# Designing a minibinder against ribosomal protein uL24

This site on large ribosomal subunit protein uL24 from Methanothermobacter thermautotrophicus mixes nonpolar side chains with many arginines and lysines. A binder has to cover the greasy surface while leaving the neighboring charges either in water or beside a polar partner.

Target sequence: MSKQPRKQRKYIYEAPLHARRKMMSANLSRELREEYGRRSLPLRKGDKVEILRGDFRGHEGKVEKVDLKRYRVYVEGATIQKVDGTTVYFPLHPSNLRIVDLNLDDEKRIKILERKG

Starting binder, a two-helix design of 67 residues: DEEDDELFNELMAILAFAFFEQLDEFEDALERTESEEDREILERAIRDFIEYFLRLYDEIERAFDDQ

Predicted structure:
Amino acid sequence: MSKQPRKQRKYIYEAPLHARRKMMSANLSRELREEYGRRSLPLRKGDKVEILRGDFRGHEGKVEKVDLKRYRVYVEGATIQKVDGTTVYFPLHPSNLRIVDLNLDDEKRIKILERKG
Amino acid sequence: DEEDDELFNELMAILAFAFFEQLDEFEDALERTESEEDREILERAIRDFIEYFLRLYDEIERAFDDQ
């Protein structure tokens, strides 16, 4: 006997992705916090971030990819060279990043920012 | 301040690792579920887990926002 109304089925497919996106949040810079009234925001491809820790500390670059499955973020210019000579992105965690400029190409994101502040 | 930001980041990283790992286990289990009854039980557990964790995240964020 099925108890899967249309809304419940949609929730099971979409809610895990929504929650993963929320967990992929990074702190906003002081300027952005003052402008938008938020401490953090889910990362998007195209956001400009500063790396706060590790070998790339101080590096600024745009987010190239957000990997919701593996909890990894890849940033332009933050790469390492493997033994075989190929270059790959160094995987970063959102907690090591600060957003310094937002990608506002997505109108859904703009709506989220307007609701909060 | 910067110390509060570091504490927030550390706490949220711990929560995120736990969340991703448990959600992956739930999604794998859902894929293996064969009966509709067991699937419904698992789907409710996943819903409750997500709702609890999102509430926890918001409570922690609010605790740091009075800075």

The structures and outcomes described here are computed predictions that no experiment has verified. Each candidate is made from, and compared with, the parent sequence, meaning the best design so far. Mutations are always in the binder, and target residues are identified as such.

1. A16W+F20W+I50V alters three nonpolar contacts: A16 rests on target Y71, F20 on target R20, M23, M24, L68 and Y71, and I50 on target A15 and P16. Predicted binding worsens greatly, and the parent sequence stays. The binder can no longer be placed reliably, so its new contacts are unknown. Two tryptophans may be too bulky for this patch, though no single mutation can be blamed.

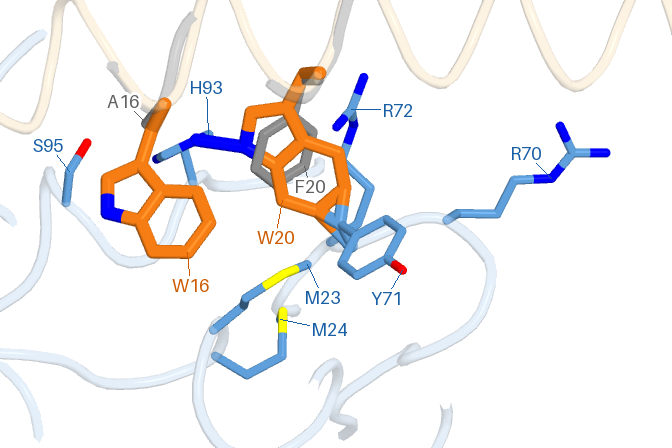
F20W and A16W near target M23, M24 and Y71, with the old binder overlaid on the new pose, old side chains in gray, new ones in orange and target residues in blue. These views use one predicted model apiece and draw its polar contacts as dashes; a bond that most other predictions lack is treated as absent in the text.

2. D24N removes the charge from a helix 1 residue that forms a salt bridge with target R20. If tested, it should come out ahead of the parent sequence, and it is carried forward. N24 hydrogen-bonds to target R20 and to the backbone of target K69, and also lies against that lysine. The likely advantage is that an amide can both donate and accept hydrogen bonds, whereas a carboxylate only accepts them.

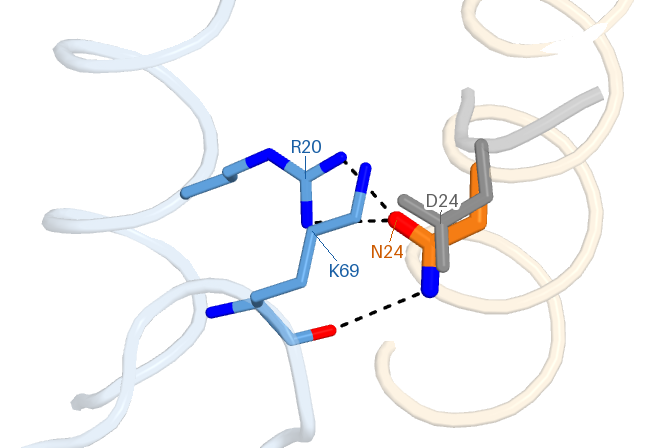
D24N with target R20 and K69.

3. E6D+L7R changes two helix 1 residues: E6 grazes target R53, and L7 has no lasting target contact. Following these mutations, the modelled complex is about equally stable, and neither is kept. D6 forms a salt bridge with target R53, but helix 2 loses contacts with target M23, S25 and R39, which may cancel any gain.

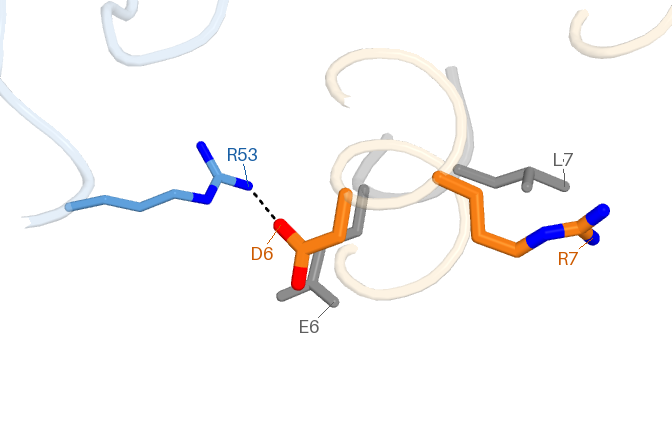
E6D and L7R with target R53.

4. F8Y+D65A changes two partners of target R39: F8 in helix 1 lies against it, and D65 in helix 2 pairs with its charge. The predicted verdict is a slightly improved binder, and both mutations join the parent sequence. Y8 contacts target N27, R39 and S40 and hydrogen-bonds to the serine, while A65 makes no steady contact. The added hydroxyl plausibly outweighs the lost salt bridge.

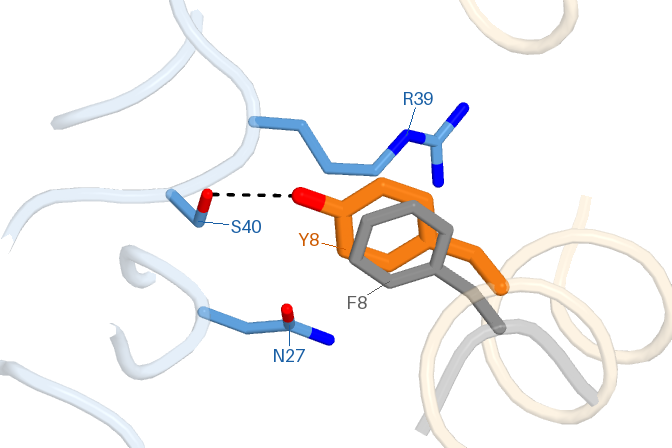
F8Y with target N27, R39 and S40.

5. In A13Y+R47F+E61Q, the old A13 brushes target Y71 and S95, R47 lies against target Y11, and E61 hydrogen-bonds to target S40. Binding is predicted to worsen, so the set is dropped. Y13 covers target Y71, H93 and S95, and F47 covers target Y11, I12 and A15, but Q61 loses the hydrogen bond. The extra aromatic contact apparently fails to repay that loss or the cost of fitting larger rings.

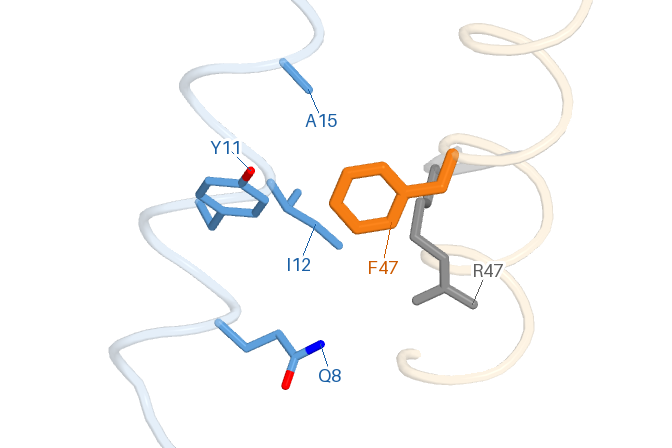
R47F with target Q8, Y11, I12 and A15.

6. Y8N+L23W shrinks the residue touching target N27, R39 and S40 and enlarges the one resting on target P16 and R20. In a test, this candidate should fall far behind the parent sequence, which is retained. No dependable bound arrangement emerges. Loss of the ring, crowding by tryptophan or both could unseat helix 1.

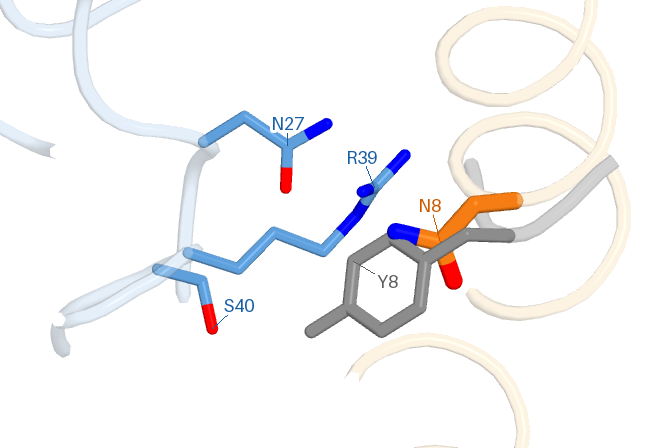
Y8N with target N27, R39 and S40.

7. I14P+I50V+D66N changes I50, which touches target P16, and two residues without steady target contacts. The resulting complex is predicted to be less stable, and the mutations are discarded. V50 still meets target P16, while P14 and N66 stay out of the interface. Proline lacks the backbone NH that a helix needs and may distort helix 1, where Y8 and L15 lose some packing.

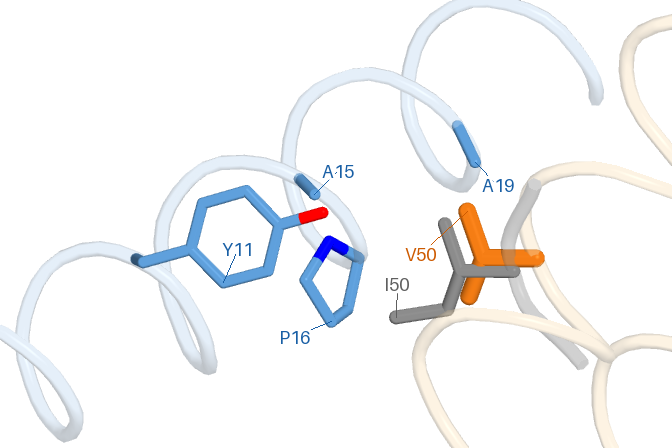
I50V with target Y11, A15, P16 and A19.

8. Y8D+A13Y+F53Y replaces the ring against target N27, R39 and S40, along with A13, near target Y71 and S95, and F53, which skims target M23. The computed verdict is a severely impaired binder, and nothing is kept. D8 forms a salt bridge with target R39, Y13 lies on target Y71, H93 and S95, and Y53 remains marginal. A charge pair seems a poor substitute for the ring at position 8, consistent with candidate 6.

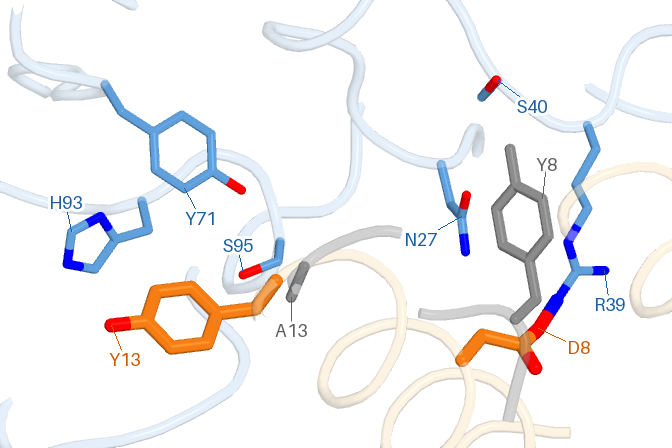
Y8D and A13Y with target N27, R39, S40, Y71, H93 and S95.

9. A65D restores the original aspartate near the end of helix 2, where alanine has no steady partner. Predicted binding holds, and the parent sequence keeps A65. D65 does not recover its salt bridge with target R39. This indifference suggests that F8Y supplies the small gain in candidate 4.

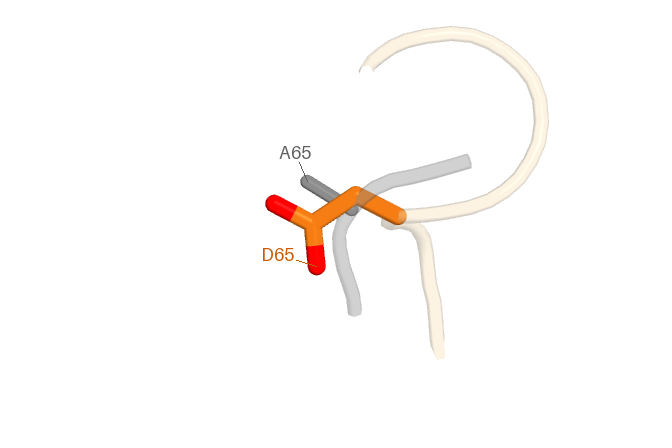
A65D, with no target residue close enough to draw.

10. In A16V+R47M+D58Q, the old A16 touches target Y71, R47 touches target Y11, and D58 forms a salt bridge with target K22. If tested, it should trail the parent sequence by a wide margin, so it is set aside. V16 contacts target M23 and Y71, M47 shifts to target I12 and A15, and Q58 has no steady partner. Y8 also loses its hydrogen bond to target S40. The missing polar links or crowding at position 16 could be responsible.

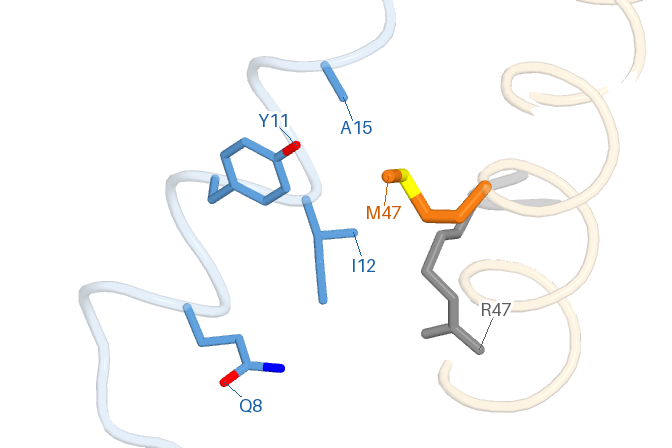
R47M with target Q8, Y11, I12 and A15.

11. I50V+A65L trims the helix 2 residue on target P16 and enlarges one with no lasting contact. Following these mutations, the modelled complex is less stable, and the parent sequence stands. V50 keeps its contact with target P16, and L65 only grazes target G37 and R39. The contacts offer no clear explanation, although a largely exposed leucine may be unfavorable.

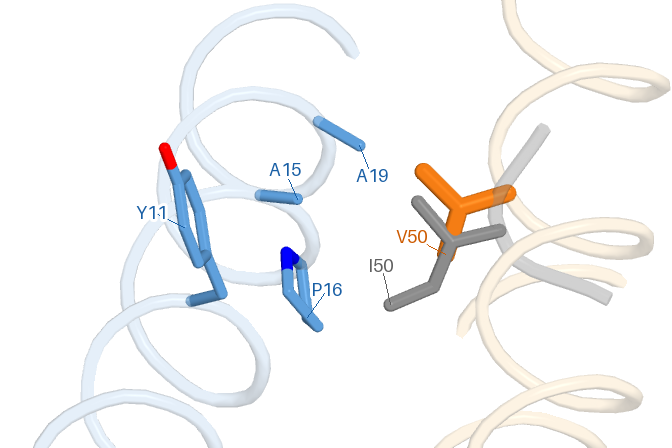
I50V with target Y11, A15, P16 and A19.

12. D4Q neutralizes a residue early in helix 1 that only just reaches target R39. The predicted verdict is an equivalent binder, and the mutation is not adopted. Q4 makes the same glancing contact, so the charge here probably contributes little.

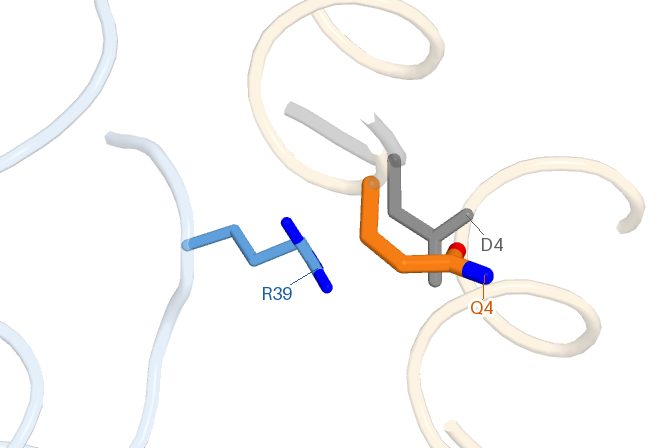
D4Q with target R39.

13. A13G+I14A+F53N shrinks three peripheral residues: A13 brushes target Y71 and S95, I14 has no steady partner, and F53 skims target M23. Binding is predicted to improve, and all three enter the parent sequence. The new residues remain peripheral, but F17 now reaches target H93 and E36 pairs with target R9, while a few other contacts lapse. Smaller side chains may let the helices settle differently, though the contacts give no clear cause and the credit cannot be divided.

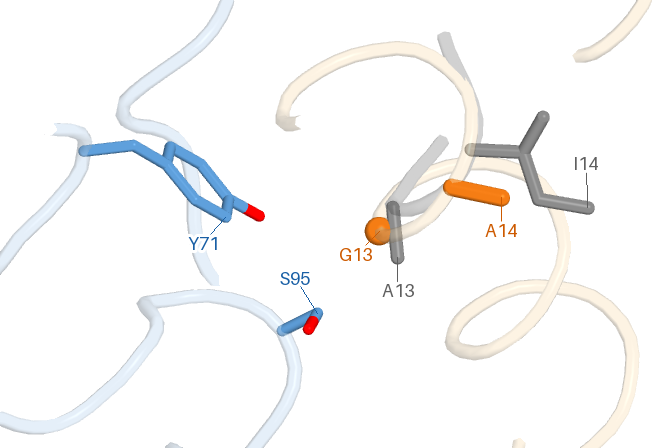
A13G and I14A with target Y71 and S95.

14. E27Y+E43W exchanges two acids for aromatics. E27 forms salt bridges with target R20 and K69, while E43 pairs with target R9 and also touches target I12. If tested, this candidate should finish level with the parent sequence, which stays. Y27 rests on target P16 and hydrogen-bonds to the backbone of target I12, and W43 lies against target R9, I12 and Y13. The new contacts appear to balance the lost salt bridges.

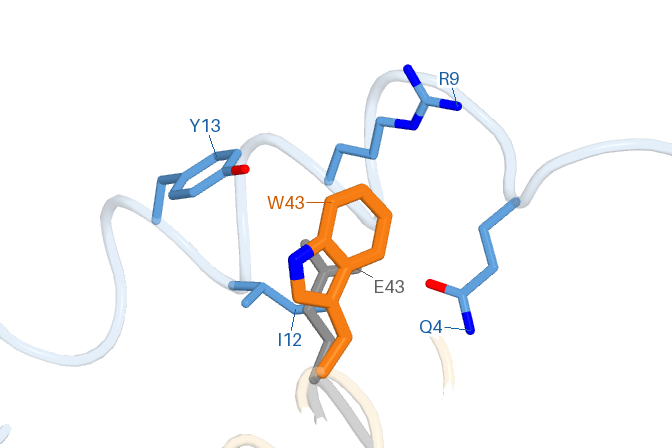
E43W with target Q4, R9, I12 and Y13.

15. E3A+D5E+F17E lies wholly in helix 1, where E3 has no steady partner, D5 pairs with target R33 and R39, and F17 rests on target Y71 and H93. The complex is predicted to be about as stable as before, and the set is not kept. A3 stays free, E5 switches to target R98, and E17 retains only target Y71. New contacts between N9 and target S95 may offset the losses.

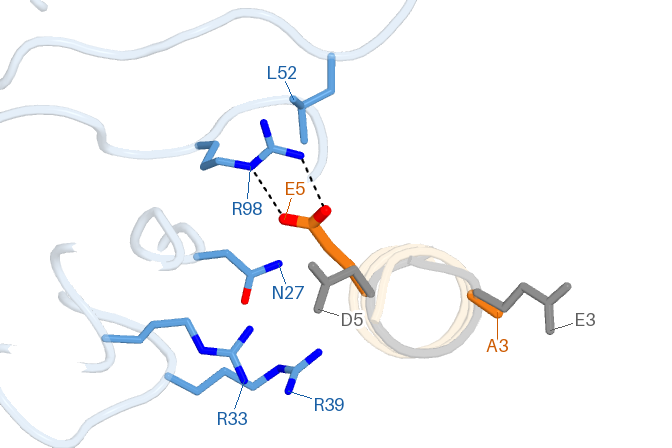
D5E and E3A with target N27, R33, R39, L52 and R98.

16. Y8F removes just the hydroxyl from the residue that lies on target N27 and R39 and hydrogen-bonds to target S40. The computed verdict is an impaired binder, so Y8 stays. F8 keeps both packing partners but loses the hydrogen bond. Together with candidates 4 and 9, this points to that bond as the reason tyrosine is preferred.

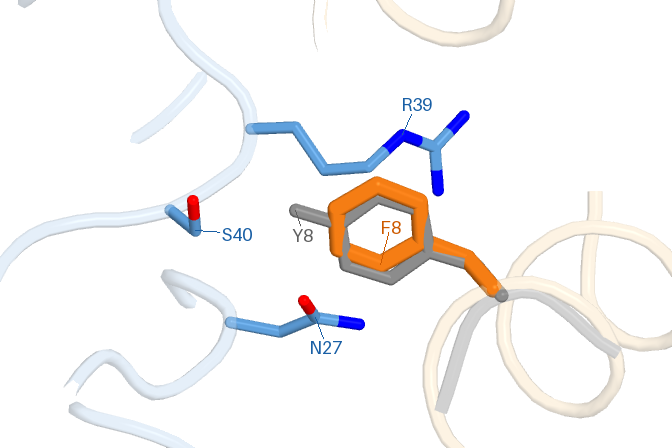
Y8F with target N27, R39 and S40.

17. D4V puts a branched nonpolar side chain where aspartate now has no steady target contact. Predicted binding holds, and the parent sequence is unchanged. V4 merely brushes target R39. As in candidate 12, the position seems too peripheral for its chemistry to matter much.

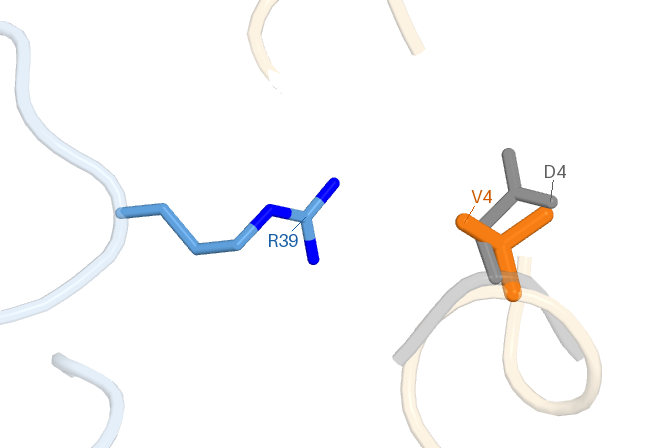
D4V with target R39.

18. I50V shortens the helix 2 side chain resting on target A15 and P16. If tested, it should come out level with the parent sequence, and I50 is retained. V50 keeps target P16 but loses target A15, apparently at little cost. The setbacks in candidates 1, 7 and 11 therefore probably stem from their other mutations, although those candidates have earlier parent sequences.

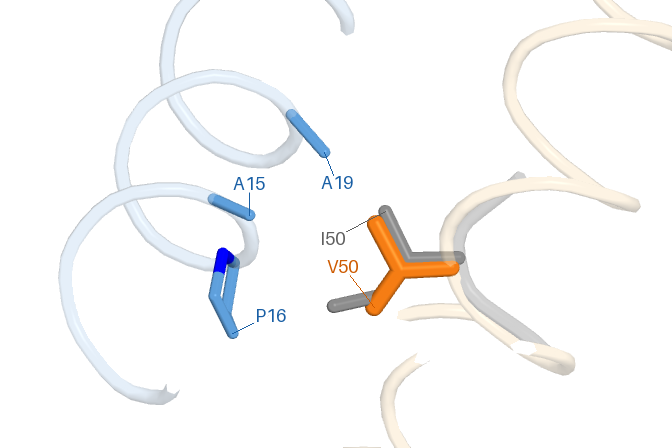
I50V with target A15 and P16.

The best design overall is candidate 13, which carries F8Y+A13G+I14A+D24N+F53N+D65A. It is predicted to bind far better than the starting design, and its interface is modelled with confidence.

Final sequence: DEEDDELYNELMGALAFAFFEQLNEFEDALERTESEEDREILERAIRDFIEYNLRLYDEIERAFADQ

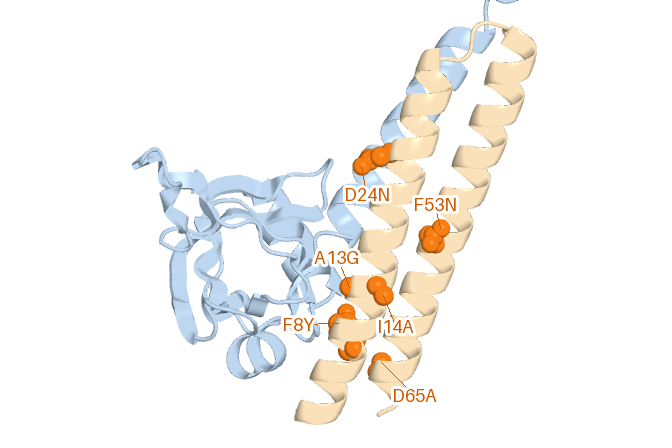
The whole final complex, with the target in pale blue, the binder in pale orange and side chains that differ from the start as orange spheres.

Against this target, the predictions favor a nonpolar center with well-placed hydrogen bonds around it. On helix 1, A16, F19, F20 and L23 cover the surface around target P16, A19, R20, M23, M24, L68 and Y71. On helix 2, I50, L54 and Y57 follow the target helix from A15 to M23, with valine also tolerated at position 50. The best-supported preferences are tyrosine at position 8, with its ring on target R39 and its hydrogen bond to target S40, and asparagine at position 24, linking target R20 to the backbone of target K69. Smaller residues at positions 13, 14 and 53 are favored as a group.

Binder acids meet the surrounding positive charges, including D58 at target K22, while E61 hydrogen-bonds to target S40. Both are sensible to keep, though neither is changed alone. Negative charge is not a goal in itself: positions 4 and 65 do as well without it, and E27 and E43 can be traded together for aromatics. The predictions argue against removing the hydroxyl or ring of Y8. On evidence from combined mutations only, they also discourage added bulk at positions 13, 16, 20 and 23, leucine at position 65, and proline within helix 1.